This document concerns a CheY-like response regulator from the archaeon *Methanocella*.

Target sequence: MPMIECSPACRVGIAIVEDEKELVKVYEKAFSRRKIEICFIAYDGLEAVKLYLSCTPRPHAVLMDYRLPIMNGLEATSEIKKIDPEAKVIFLSADVSVRDDAMKAGAFAFLKKPASLKEILDTVQKALGRIPAV

Starting nanobody, numbered sequentially from its first residue: QVQLQESGGGLVQAGGSLRLSCAASGRTFSRYNMGWFRQAPGKEREFVAAVFAADGSTYNADSVKGRFTISRDNAKNTVSLQMNSLKPEDTAVYYCAALRLPPGSHRLEEYWGQGTQVTVSS

Folding the sequences together gives this model.
Amino acid sequence: MPMIECSPACRVGIAIVEDEKELVKVYEKAFSRRKIEICFIAYDGLEAVKLYLSCTPRPHAVLMDYRLPIMNGLEATSEIKKIDPEAKVIFLSADVSVRDDAMKAGAFAFLKKPASLKEILDTVQKALGRIPAV
Amino acid sequence: QVQLQESGGGLVQAGGSLRLSCAASGRTFSRYNMGWFRQAPGKEREFVAAVFAADGSTYNADSVKGRFTISRDNAKNTVSLQMNSLKPEDTAVYYCAALRLPPGSHRLEEYWGQGTQVTVSS
């Protein structure tokens, strides 16, 4: 059987949308150690939309930074939720004034920067369904 | 290796209609998700509409929902955008895009046309 055969139940891993490449490397290492598959990495909001339109299978969750070139994280979240209403977007921002807008756009969670890597990983694990309700 | 050519742009009065077409050359058109993006003067390029290769489902940006309809014809290697109830805010260069993320890859295959101008006068 070929490794890649997409079915409607085929949602795995996480997408990372972050313009700081060093921070992306930190996320990549942390997710790899937890066996969290990375579906794609985007360095701006428009790239995130293009990759989301093209990704098969779809990521289960998206780690979305607010401040991005080209298209910011709020705009990108809105477009991704239209493409895939079941996407779980974990929104990251140093600017807490955008929390209500992010949740209105359909974010699964909002994390205030600076957020610890543990806090980010815990939230990702909840979005993936790896941390049970109890 | 995928070449895209848009056509059908032009000048139209508000409330009018235009139909954009995008002809693709290349033997694997049916494997690509197809989309329309636009860029108004002084603004960033934005998503307009997409049609997926896998199941033919379509998505529209909120700004064009109910007014624009994307469709594809795999036999003719074309994608079209029917634009109704046009507004001055729809004035932009419209770009056709072919997008694919191969299985197991993190590198997006993307091909773009040169764009076609749509101008909506009030």

Every structure and every binding outcome here is computed from modelled complexes of the two proteins; nothing has been measured.

## Candidate 1: Arg100, His106 and Leu108

Q: Three edits fall in CDR3, the nanobody's long third loop: Arg100 to Thr, His106 to Asn and Leu108 to Val. In the parent, which is the starting design, Leu108 packs on the target's Lys50 and Leu51. Arg100 only brushes Ser54, and His106 grazes Ile38, Cys39 and Phe40. Is this candidate going to bind the target worse?

A: Yes, worse, by prediction, so the parent stays. The model settles on no reliable pose, which leaves no new contacts to read. Val is shorter than Leu and may cover less of Leu51, but the three edits cannot be told apart.

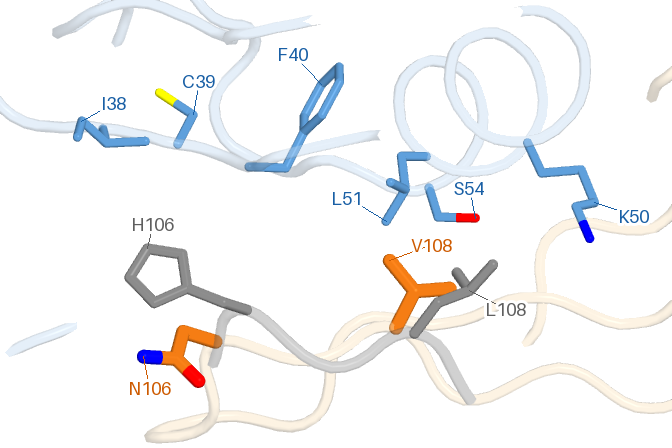
Close-up of Leu108 to Val and His106 to Asn, with the old side chains in gray, the new ones in orange and the target's Ile38, Cys39, Phe40, Lys50, Leu51 and Ser54 in blue. Only one of the repeated predictions is pictured each time, with dashes for its possible hydrogen bonds; some don't hold up in repeat predictions, and the text doesn't count them.

## Candidate 2: Leu101 and Pro103

Q: Still in CDR3, the edits are Leu101 to Ile and Pro103 to Asp. The parent's Leu101 packs on the target's Leu51, Ser54 and Cys55, while Pro103 has no steady contact with the target. Does this pair leave the binding affinity of the binder intact?

A: No, predicted affinity drops, and the parent is kept. The modelled interface is too uncertain to show what Ile101 or Asp103 touches. Ile is as oily as Leu but branches differently, so shape may matter at 101; the new charge at 103 could equally be to blame.

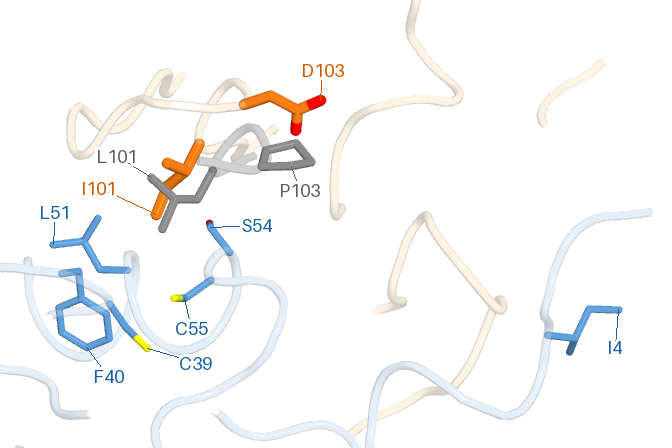
Close-up of Leu101 to Ile and Pro103 to Asp, with the target's Ile4, Cys39, Phe40, Leu51, Ser54 and Cys55.

## Candidate 3: Leu99, Arg100 and Gly104

Q: Here Leu99 to Val, Arg100 to Ser and Gly104 to Glu arrive together in CDR3. Leu99 packs on the target's Lys50 and Leu53, Arg100 skims Ser54, and Gly104 makes no lasting contact. What is the verdict on the trio?

A: Detrimental, the prediction says, and the parent is unchanged. No dependable placement emerges for the new side chains. Val99 is a smaller oily group that may reach Leu53 less well, though the edits at 100 and 104 also change the loop's charge, and nothing here separates them.

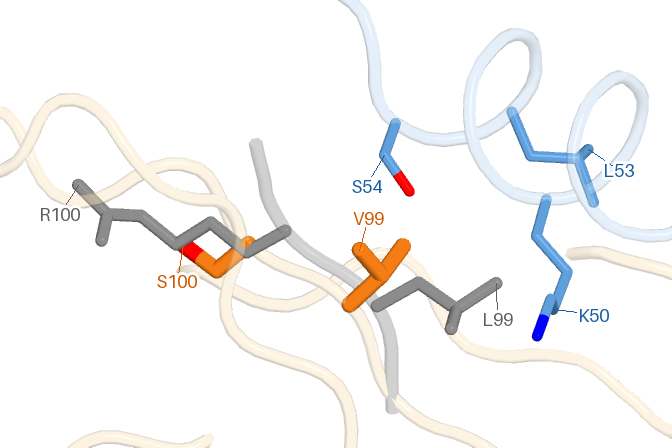
Close-up of Leu99 to Val and Arg100 to Ser, with the target's Lys50, Leu53 and Ser54.

## Candidate 4: Leu101 alone

Q: A single edit now: Leu101 to Gly. The old Leu packs on the target's Leu51, Ser54 and Cys55, and Gly has no side chain to put in its place. Is this candidate a stronger or weaker binder than the parent?

A: Weaker, as modelled, so the parent carries on. The complex is not predicted with confidence, and no contact can be assigned to Gly101. With only one edit, the loss does belong to this position. The likely reason is the missing oily side chain against Leu51.

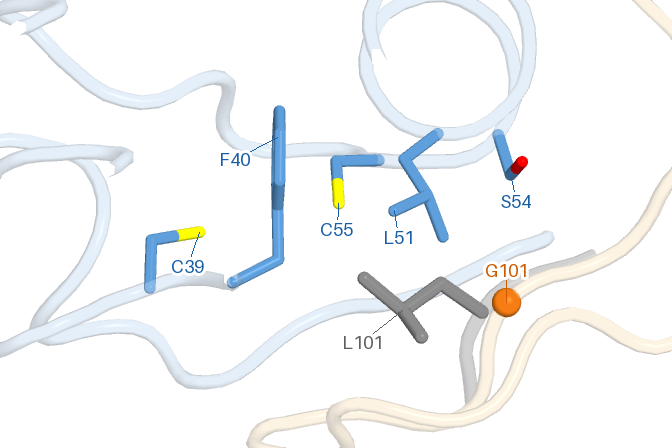
Close-up of Leu101 to Gly, with the target's Cys39, Phe40, Leu51, Ser54 and Cys55.

## Candidate 5: Arg100, Leu101 and Gly104

Q: Three CDR3 edits again: Arg100 to Glu, Leu101 to Val and Gly104 to Gln. Arg100 lies lightly against the target's Ser54, Leu101 packs on Leu51, Ser54 and Cys55, and Gly104 touches nothing steadily. Is the target going to be bound worse?

A: Yes, worse, according to the prediction, and the parent remains. The new contacts stay unresolved. Val101 is oily but smaller than Leu, so it may fill the space beside Leu51 less fully. The reversed charge at 100 is a second suspect that this candidate cannot rule out.

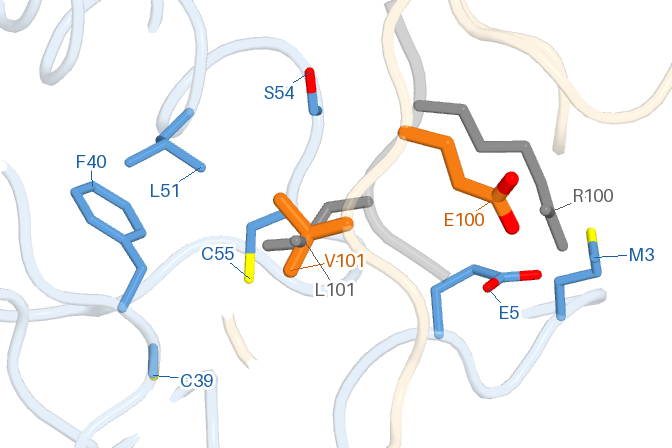
Close-up of Leu101 to Val and Arg100 to Glu, with the target's Met3, Glu5, Cys39, Phe40, Leu51, Ser54 and Cys55.

## Candidate 6: Phe52 and Leu99

Q: The edits are Phe52 to Ala, in CDR2, and Leu99 to Asp, in CDR3. Phe52 packs on the target's Leu53 and Arg58; Leu99 packs on Lys50 and Leu53. Both therefore meet Leu53. Does the pair leave binding affinity intact?

A: No, affinity is expected to drop, and the parent holds its place. The model offers no trustworthy view of Ala52 or Asp99. Asp puts a charge where an oily side chain met Leu53, a plausible cost, but the blame could be shared with the shrunken residue at 52.

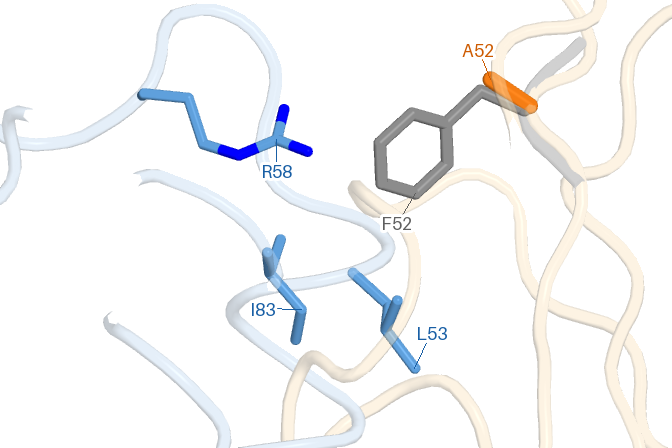
Close-up of Phe52 to Ala, with the target's Leu53, Arg58 and Ile83.

## Candidate 7: Phe52 alone

Q: CDR2 is edited by itself: Phe52 to Val. The parent's Phe52 packs on the target's Leu53 and Arg58. Val is oily too, but smaller and without a ring. What is the verdict on this edit?

A: Beneficial, and by a large predicted margin, so this candidate becomes the parent. Val52 itself only just meets Leu53. Elsewhere, Asn33 gains a hydrogen bond to Ser54 and Tyr59 now packs on Leu53, while Phe47 loses Leu53 and Trp112 loses Lys50. Gains and losses look balanced, so the contacts do not explain so large a shift.

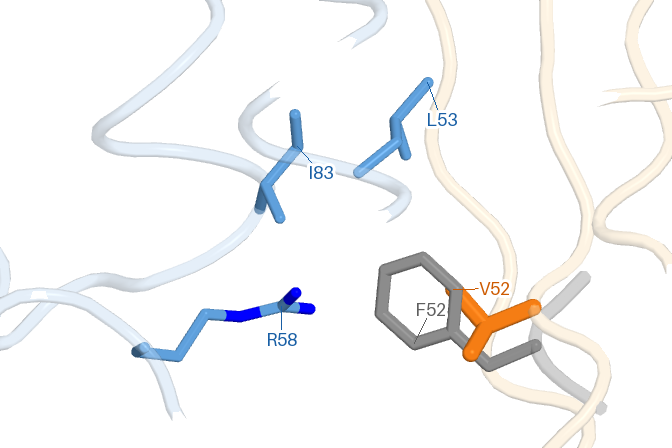
Close-up of Phe52 to Val, with the target's Leu53, Arg58 and Ile83.

## Candidate 8: Val52, Tyr59 and Leu101

Q: On the new parent come Val52 to Asn and Tyr59 to Ile in CDR2, with Leu101 to Pro in CDR3. Val52 lightly meets the target's Leu53. Tyr59 packs on Leu53, Lys82 and Ile83 and hydrogen-bonds to the backbone of Ile83. Leu101 packs on Leu51, Ser54 and Cys55. Is the result stronger or weaker than the parent?

A: Far weaker, by prediction, and the parent stays. No firm pose is available for the new residues. Ile59 cannot make the side-chain hydrogen bond that Tyr59 makes, and Pro101 is a stiff replacement for Leu; either could contribute, and Asn52 is not cleared.

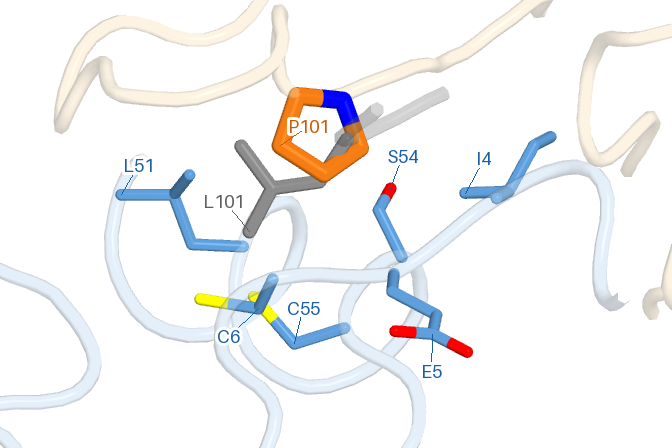
Close-up of Leu101 to Pro, with the target's Ile4, Glu5, Cys6, Leu51, Ser54 and Cys55.

## Candidate 9: Val52 and His106

Q: Two positively charged residues enter: Val52 to Arg in CDR2 and His106 to Lys in CDR3. Val52 has its slight touch on the target's Leu53, and His106 sits loosely by Ile38 and Cys39. Arg58 of the target, also positive, is near position 52. Is the double edit going to bind worse?

A: No, better, the model predicts, and this candidate becomes the parent. Arg52 forms a hydrogen bond to Thr56, although it lies close to the like charge of Arg58. Lys106 merely skims Ile38. The polar link to Thr56 may outweigh the repulsion, but the two edits are not separated.

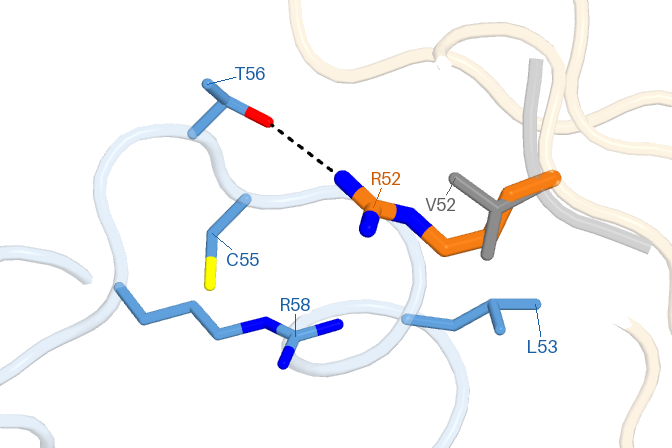
Close-up of Val52 to Arg, with the target's Leu53, Cys55, Thr56 and Arg58.

## Candidate 10: Tyr59 and Leu108

Q: The edits are Tyr59 to Pro in CDR2 and Leu108 to Gln in CDR3. Tyr59 packs on the target's Leu53, Lys82 and Ile83; Leu108 packs on Lys50 and Leu51. Does this pair leave affinity intact?

A: No, predicted affinity falls sharply, and the parent is retained. Pro59 keeps only Ile83. Gln108 still packs on Lys50 and Leu51 and adds a hydrogen bond to Ser54, and Phe47 gains Leu53. The loss of Tyr's large aromatic ring is the likelier cause, though Gln108 came along with it.

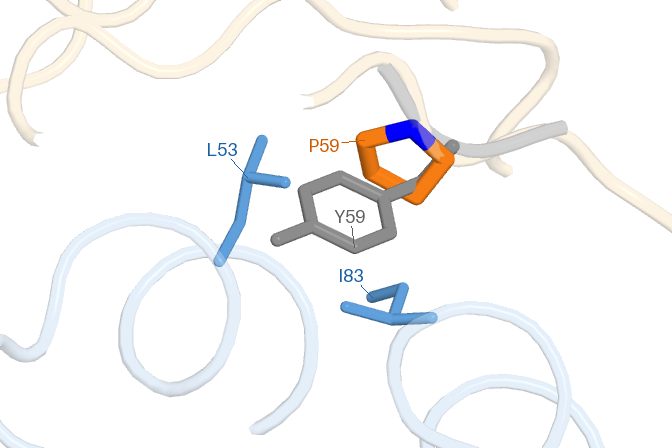
Close-up of Tyr59 to Pro, with the target's Leu53 and Ile83.

## Candidate 11: Tyr59 alone

Q: What if the ring at position 59 is kept but enlarged? The one edit is Tyr59 to Trp, where Tyr packs on the target's Leu53, Lys82 and Ile83. What is the verdict?

A: Detrimental, and strongly so in the prediction; the parent does not change. Trp59 still packs on Leu53 and Ile83 but gives up Lys82. Being aromatic is evidently not enough here. Trp's extra bulk may fit poorly, though one lost contact hardly accounts for the size of the drop.

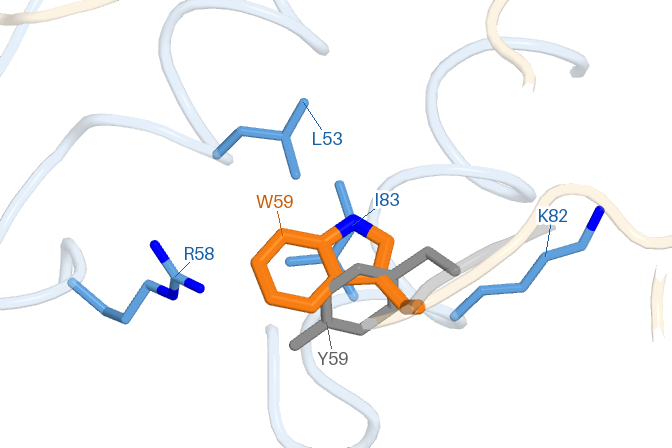
Close-up of Tyr59 to Trp, with the target's Leu53, Arg58, Lys82 and Ile83.

## Candidate 12: Leu99 alone

Q: Leu99 to Asn swaps an oily CDR3 side chain for a polar one of similar size. In the present parent, Leu99 packs on the target's Lys50. Is the variant a stronger or weaker binder?

A: Much weaker, by prediction, and the parent goes forward unaltered. Where Asn99 would sit is not resolved. Since this is the only edit, position 99 carries the loss, and the probable reason is polarity: Asn offers little oily surface to the stem of Lys50 or to nearby Leu53.

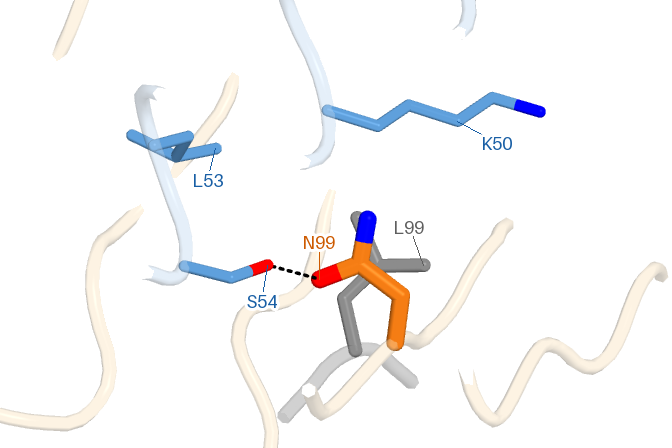
Close-up of Leu99 to Asn, with the target's Lys50, Leu53 and Ser54.

## Candidate 13: Ala50, Arg52 and Arg100

Q: Ala50 to Tyr and Arg52 to Lys fall in CDR2, and Arg100 to Lys in CDR3. Ala50 packs on the target's Leu53, Arg52 hydrogen-bonds to Thr56 beside the like-charged Arg58, and Arg100 glances off Ser54. Is the trio going to bind worse?

A: Yes, far worse, as predicted, so the parent stands. Yet Tyr50 packs on Leu53 and hydrogen-bonds to its backbone and to Ser54, and Phe47 gains Leu53. Against that, Lys52 keeps the repulsion from Arg58 without the bond to Thr56, Lys100 has no steady contact, and Tyr59 loses Lys82. Lys52 may be part of the problem, but the contacts leave the size of the fall unexplained.

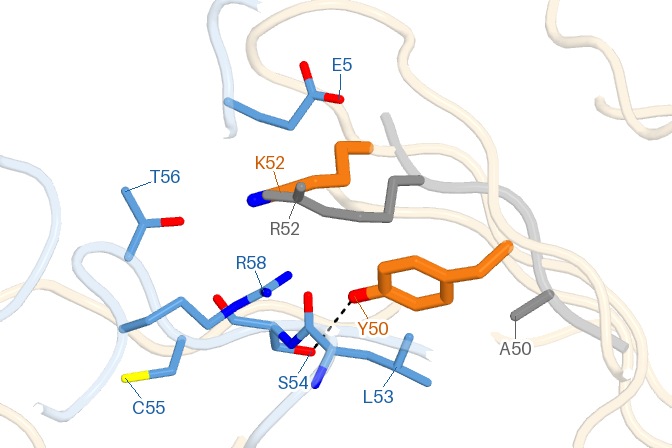
Close-up of Arg52 to Lys and Ala50 to Tyr, with the target's Glu5, Leu53, Ser54, Cys55, Thr56 and Arg58.

## Candidate 14: Glu110 alone

Q: Near the end of CDR3, Glu110 forms a salt bridge with the target's Lys50. The edit is Glu110 to Trp, a large aromatic residue with no charge. Does it leave affinity intact?

A: No, affinity drops steeply in the prediction, and the parent is kept. Trp110 has no clear modelled position. The edit stands alone, so the effect is its own, and the simplest inference is that Lys50 loses its negatively charged partner.

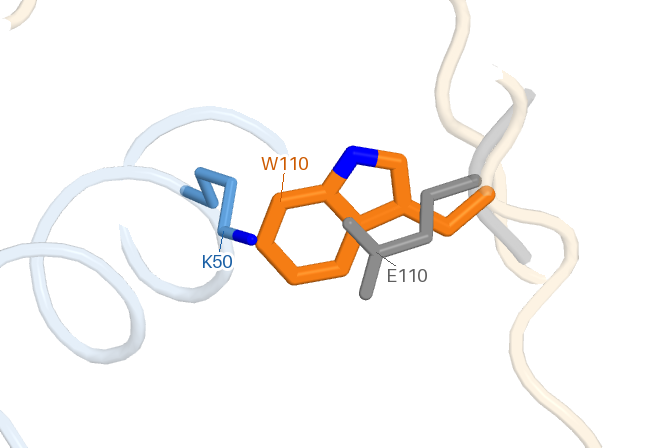
Close-up of Glu110 to Trp, with the target's Lys50.

## Candidate 15: Leu99, Lys106 and Leu108

Q: Three CDR3 edits come together: Leu99 to Phe, Lys106 to Tyr and Leu108 to Ile. Leu99 packs on the target's Lys50, Lys106 barely meets Ile38, and Leu108 packs on Lys50 and Leu51. What is the verdict?

A: Beneficial, the model predicts, and this candidate becomes the parent. Phe99 reaches Leu53 as well as Lys50. Tyr106 packs on Ile38, Phe40 and Ile41 and shares a backbone-to-backbone hydrogen bond with Ile41. Ile108 adds Glu47 to its contacts. The unedited Arg107 now packs on Tyr43, hydrogen-bonds to the backbone of Ile41 and forms a salt bridge with Glu47. Ala50 loses Leu53, and Leu101 loses Ser54. More oily and aromatic surface against an oily strand is a fair explanation, with credit shared among the three.

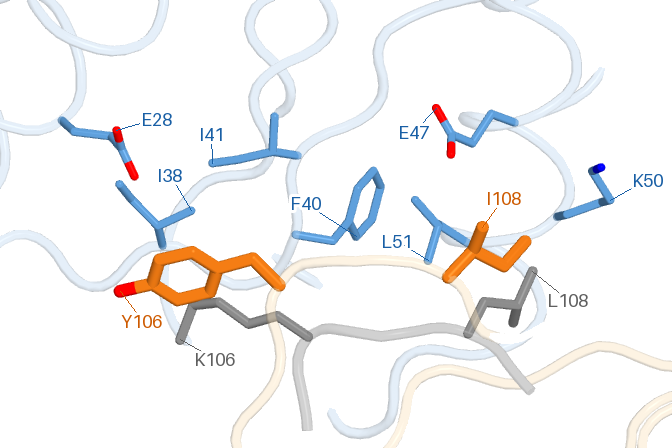
Close-up of Lys106 to Tyr and Leu108 to Ile, with the target's Glu28, Ile38, Phe40, Ile41, Glu47, Lys50 and Leu51.

## Candidate 16: Asn33 and Phe99

Q: Asn33 to Ile is in CDR1 and Phe99 to Met in CDR3. Asn33 hydrogen-bonds to the target's Ser54, and Phe99 packs on Lys50 and Leu53. Is this variant a stronger or weaker binder than the parent?

A: Far weaker, by prediction, and the parent remains. The new contacts cannot be made out. Ile has no polar group with which to replace the bond to Ser54, and Met is oily but lacks Phe's ring. Either change might matter, and they were not tried apart.

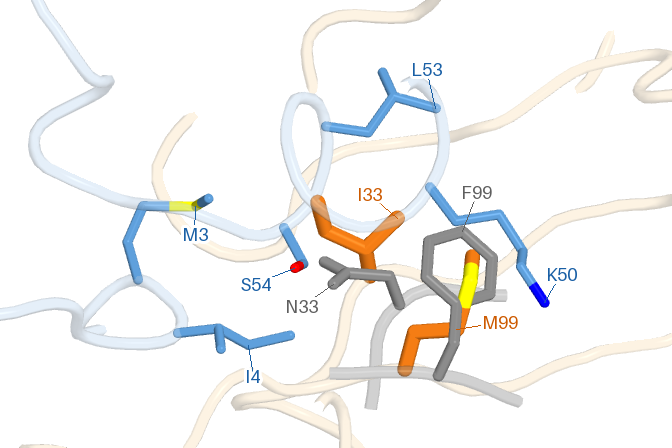
Close-up of Asn33 to Ile and Phe99 to Met, with the target's Met3, Ile4, Lys50, Leu53 and Ser54.

## Candidate 17: Arg100, Tyr106 and Arg107

Q: The CDR3 edits are Arg100 to Glu, Tyr106 to Phe and Arg107 to Phe. Arg100 just reaches the target's Ser54. Tyr106 packs on Ile38, Phe40 and Ile41, with its backbone bonded to that of Ile41. Arg107 packs on Tyr43, hydrogen-bonds to the backbone of Ile41 and pairs with Glu47. Is the trio going to bind worse?

A: Yes, far worse, in the prediction, so the parent is untouched. Phe106 keeps all of Tyr106's listed contacts, and Glu100 still lies near Ser54. Phe107 packs on Ile41 and Tyr43 but loses both the salt bridge and the hydrogen bond, and Leu101 loses Cys55. The missing positive charge at 107 is the likeliest cause, though not an isolated one.

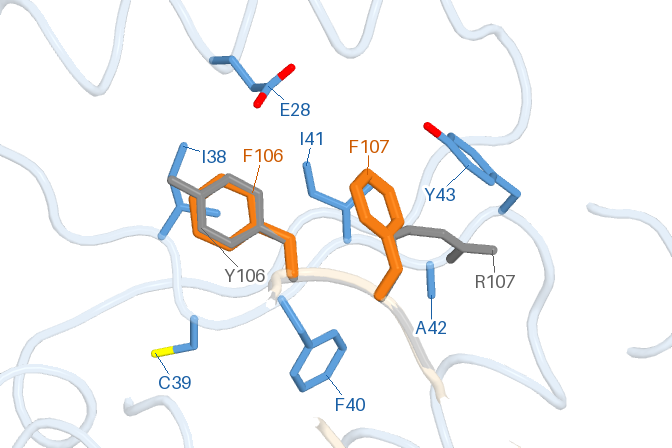
Close-up of Tyr106 to Phe and Arg107 to Phe, with the target's Glu28, Ile38, Cys39, Phe40, Ile41, Ala42 and Tyr43.

## Candidate 18: Leu101 and Tyr106

Q: Leu101 to Phe and Tyr106 to Val exchange large for small in one place and small for large in the other, both in CDR3. Leu101 packs on the target's Phe40, Leu51 and Cys55; Tyr106 packs on Ile38, Phe40 and Ile41 and has its backbone bond to Ile41. Does the pair leave affinity intact?

A: No, predicted affinity drops heavily, and the parent stays. No settled pose shows where Phe101 or Val106 would lie. Val106 has far less surface to offer the oily strand, and Phe101 may be too bulky for Leu's place; the two effects are not separated.

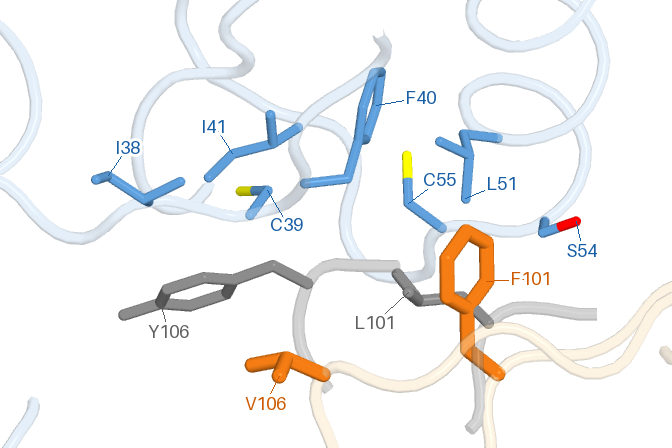
Close-up of Leu101 to Phe and Tyr106 to Val, with the target's Ile38, Cys39, Phe40, Ile41, Leu51, Ser54 and Cys55.

## The overall best

Q: Which design stands at the end?

A: Candidate 15, predicted to bind far better than the starting nanobody. It differs from the start at four positions: Phe52 to Arg, Leu99 to Phe, His106 to Tyr and Leu108 to Ile.

Final sequence: QVQLQESGGGLVQAGGSLRLSCAASGRTFSRYNMGWFRQAPGKEREFVAAVRAADGSTYNADSVKGRFTISRDNAKNTVSLQMNSLKPEDTAVYYCAAFRLPPGSYRIEEYWGQGTQVTVSS

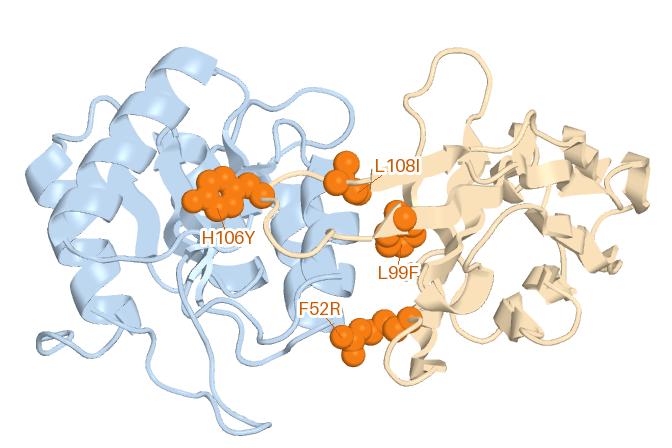
The whole final complex, with the target in pale blue, the binder in pale orange and the side chains that differ from the start as orange spheres.

## What this target wants from a binder

Q: What do the predictions favor?

A: They favor an oily CDR3 with charges at its edge. Position 101 should stay Leu against Leu51: Gly alone costs affinity, and Ile, Val, Pro and Phe all sit in losing combinations. Position 99 wants a large oily side chain near Lys50 and Leu53. Asn alone fails badly there, and Phe belongs to the best design. At 106, Tyr suits the strand of Ile38, Phe40 and Ile41, and at 108, Ile suits Lys50 and Leu51, though both were tried only in company.

Charge matters at two places. Glu110 should remain to pair with Lys50, as its lone replacement by Trp shows. Arg107 appears worth keeping for Glu47, with less certainty.

In CDR2, Tyr59 is best left alone, since even Trp is predicted to be much worse. At 52, Val clearly improves on Phe, and Arg, which can bond to Thr56, accompanies a further gain; Lys and Asn appear only in losing sets. In CDR1, Asn33 is a sensible residue to keep for Ser54, although its one edit was not isolated.

The things to avoid are polar residues at 99, lost bulk at 101 and a missing negative charge at 110.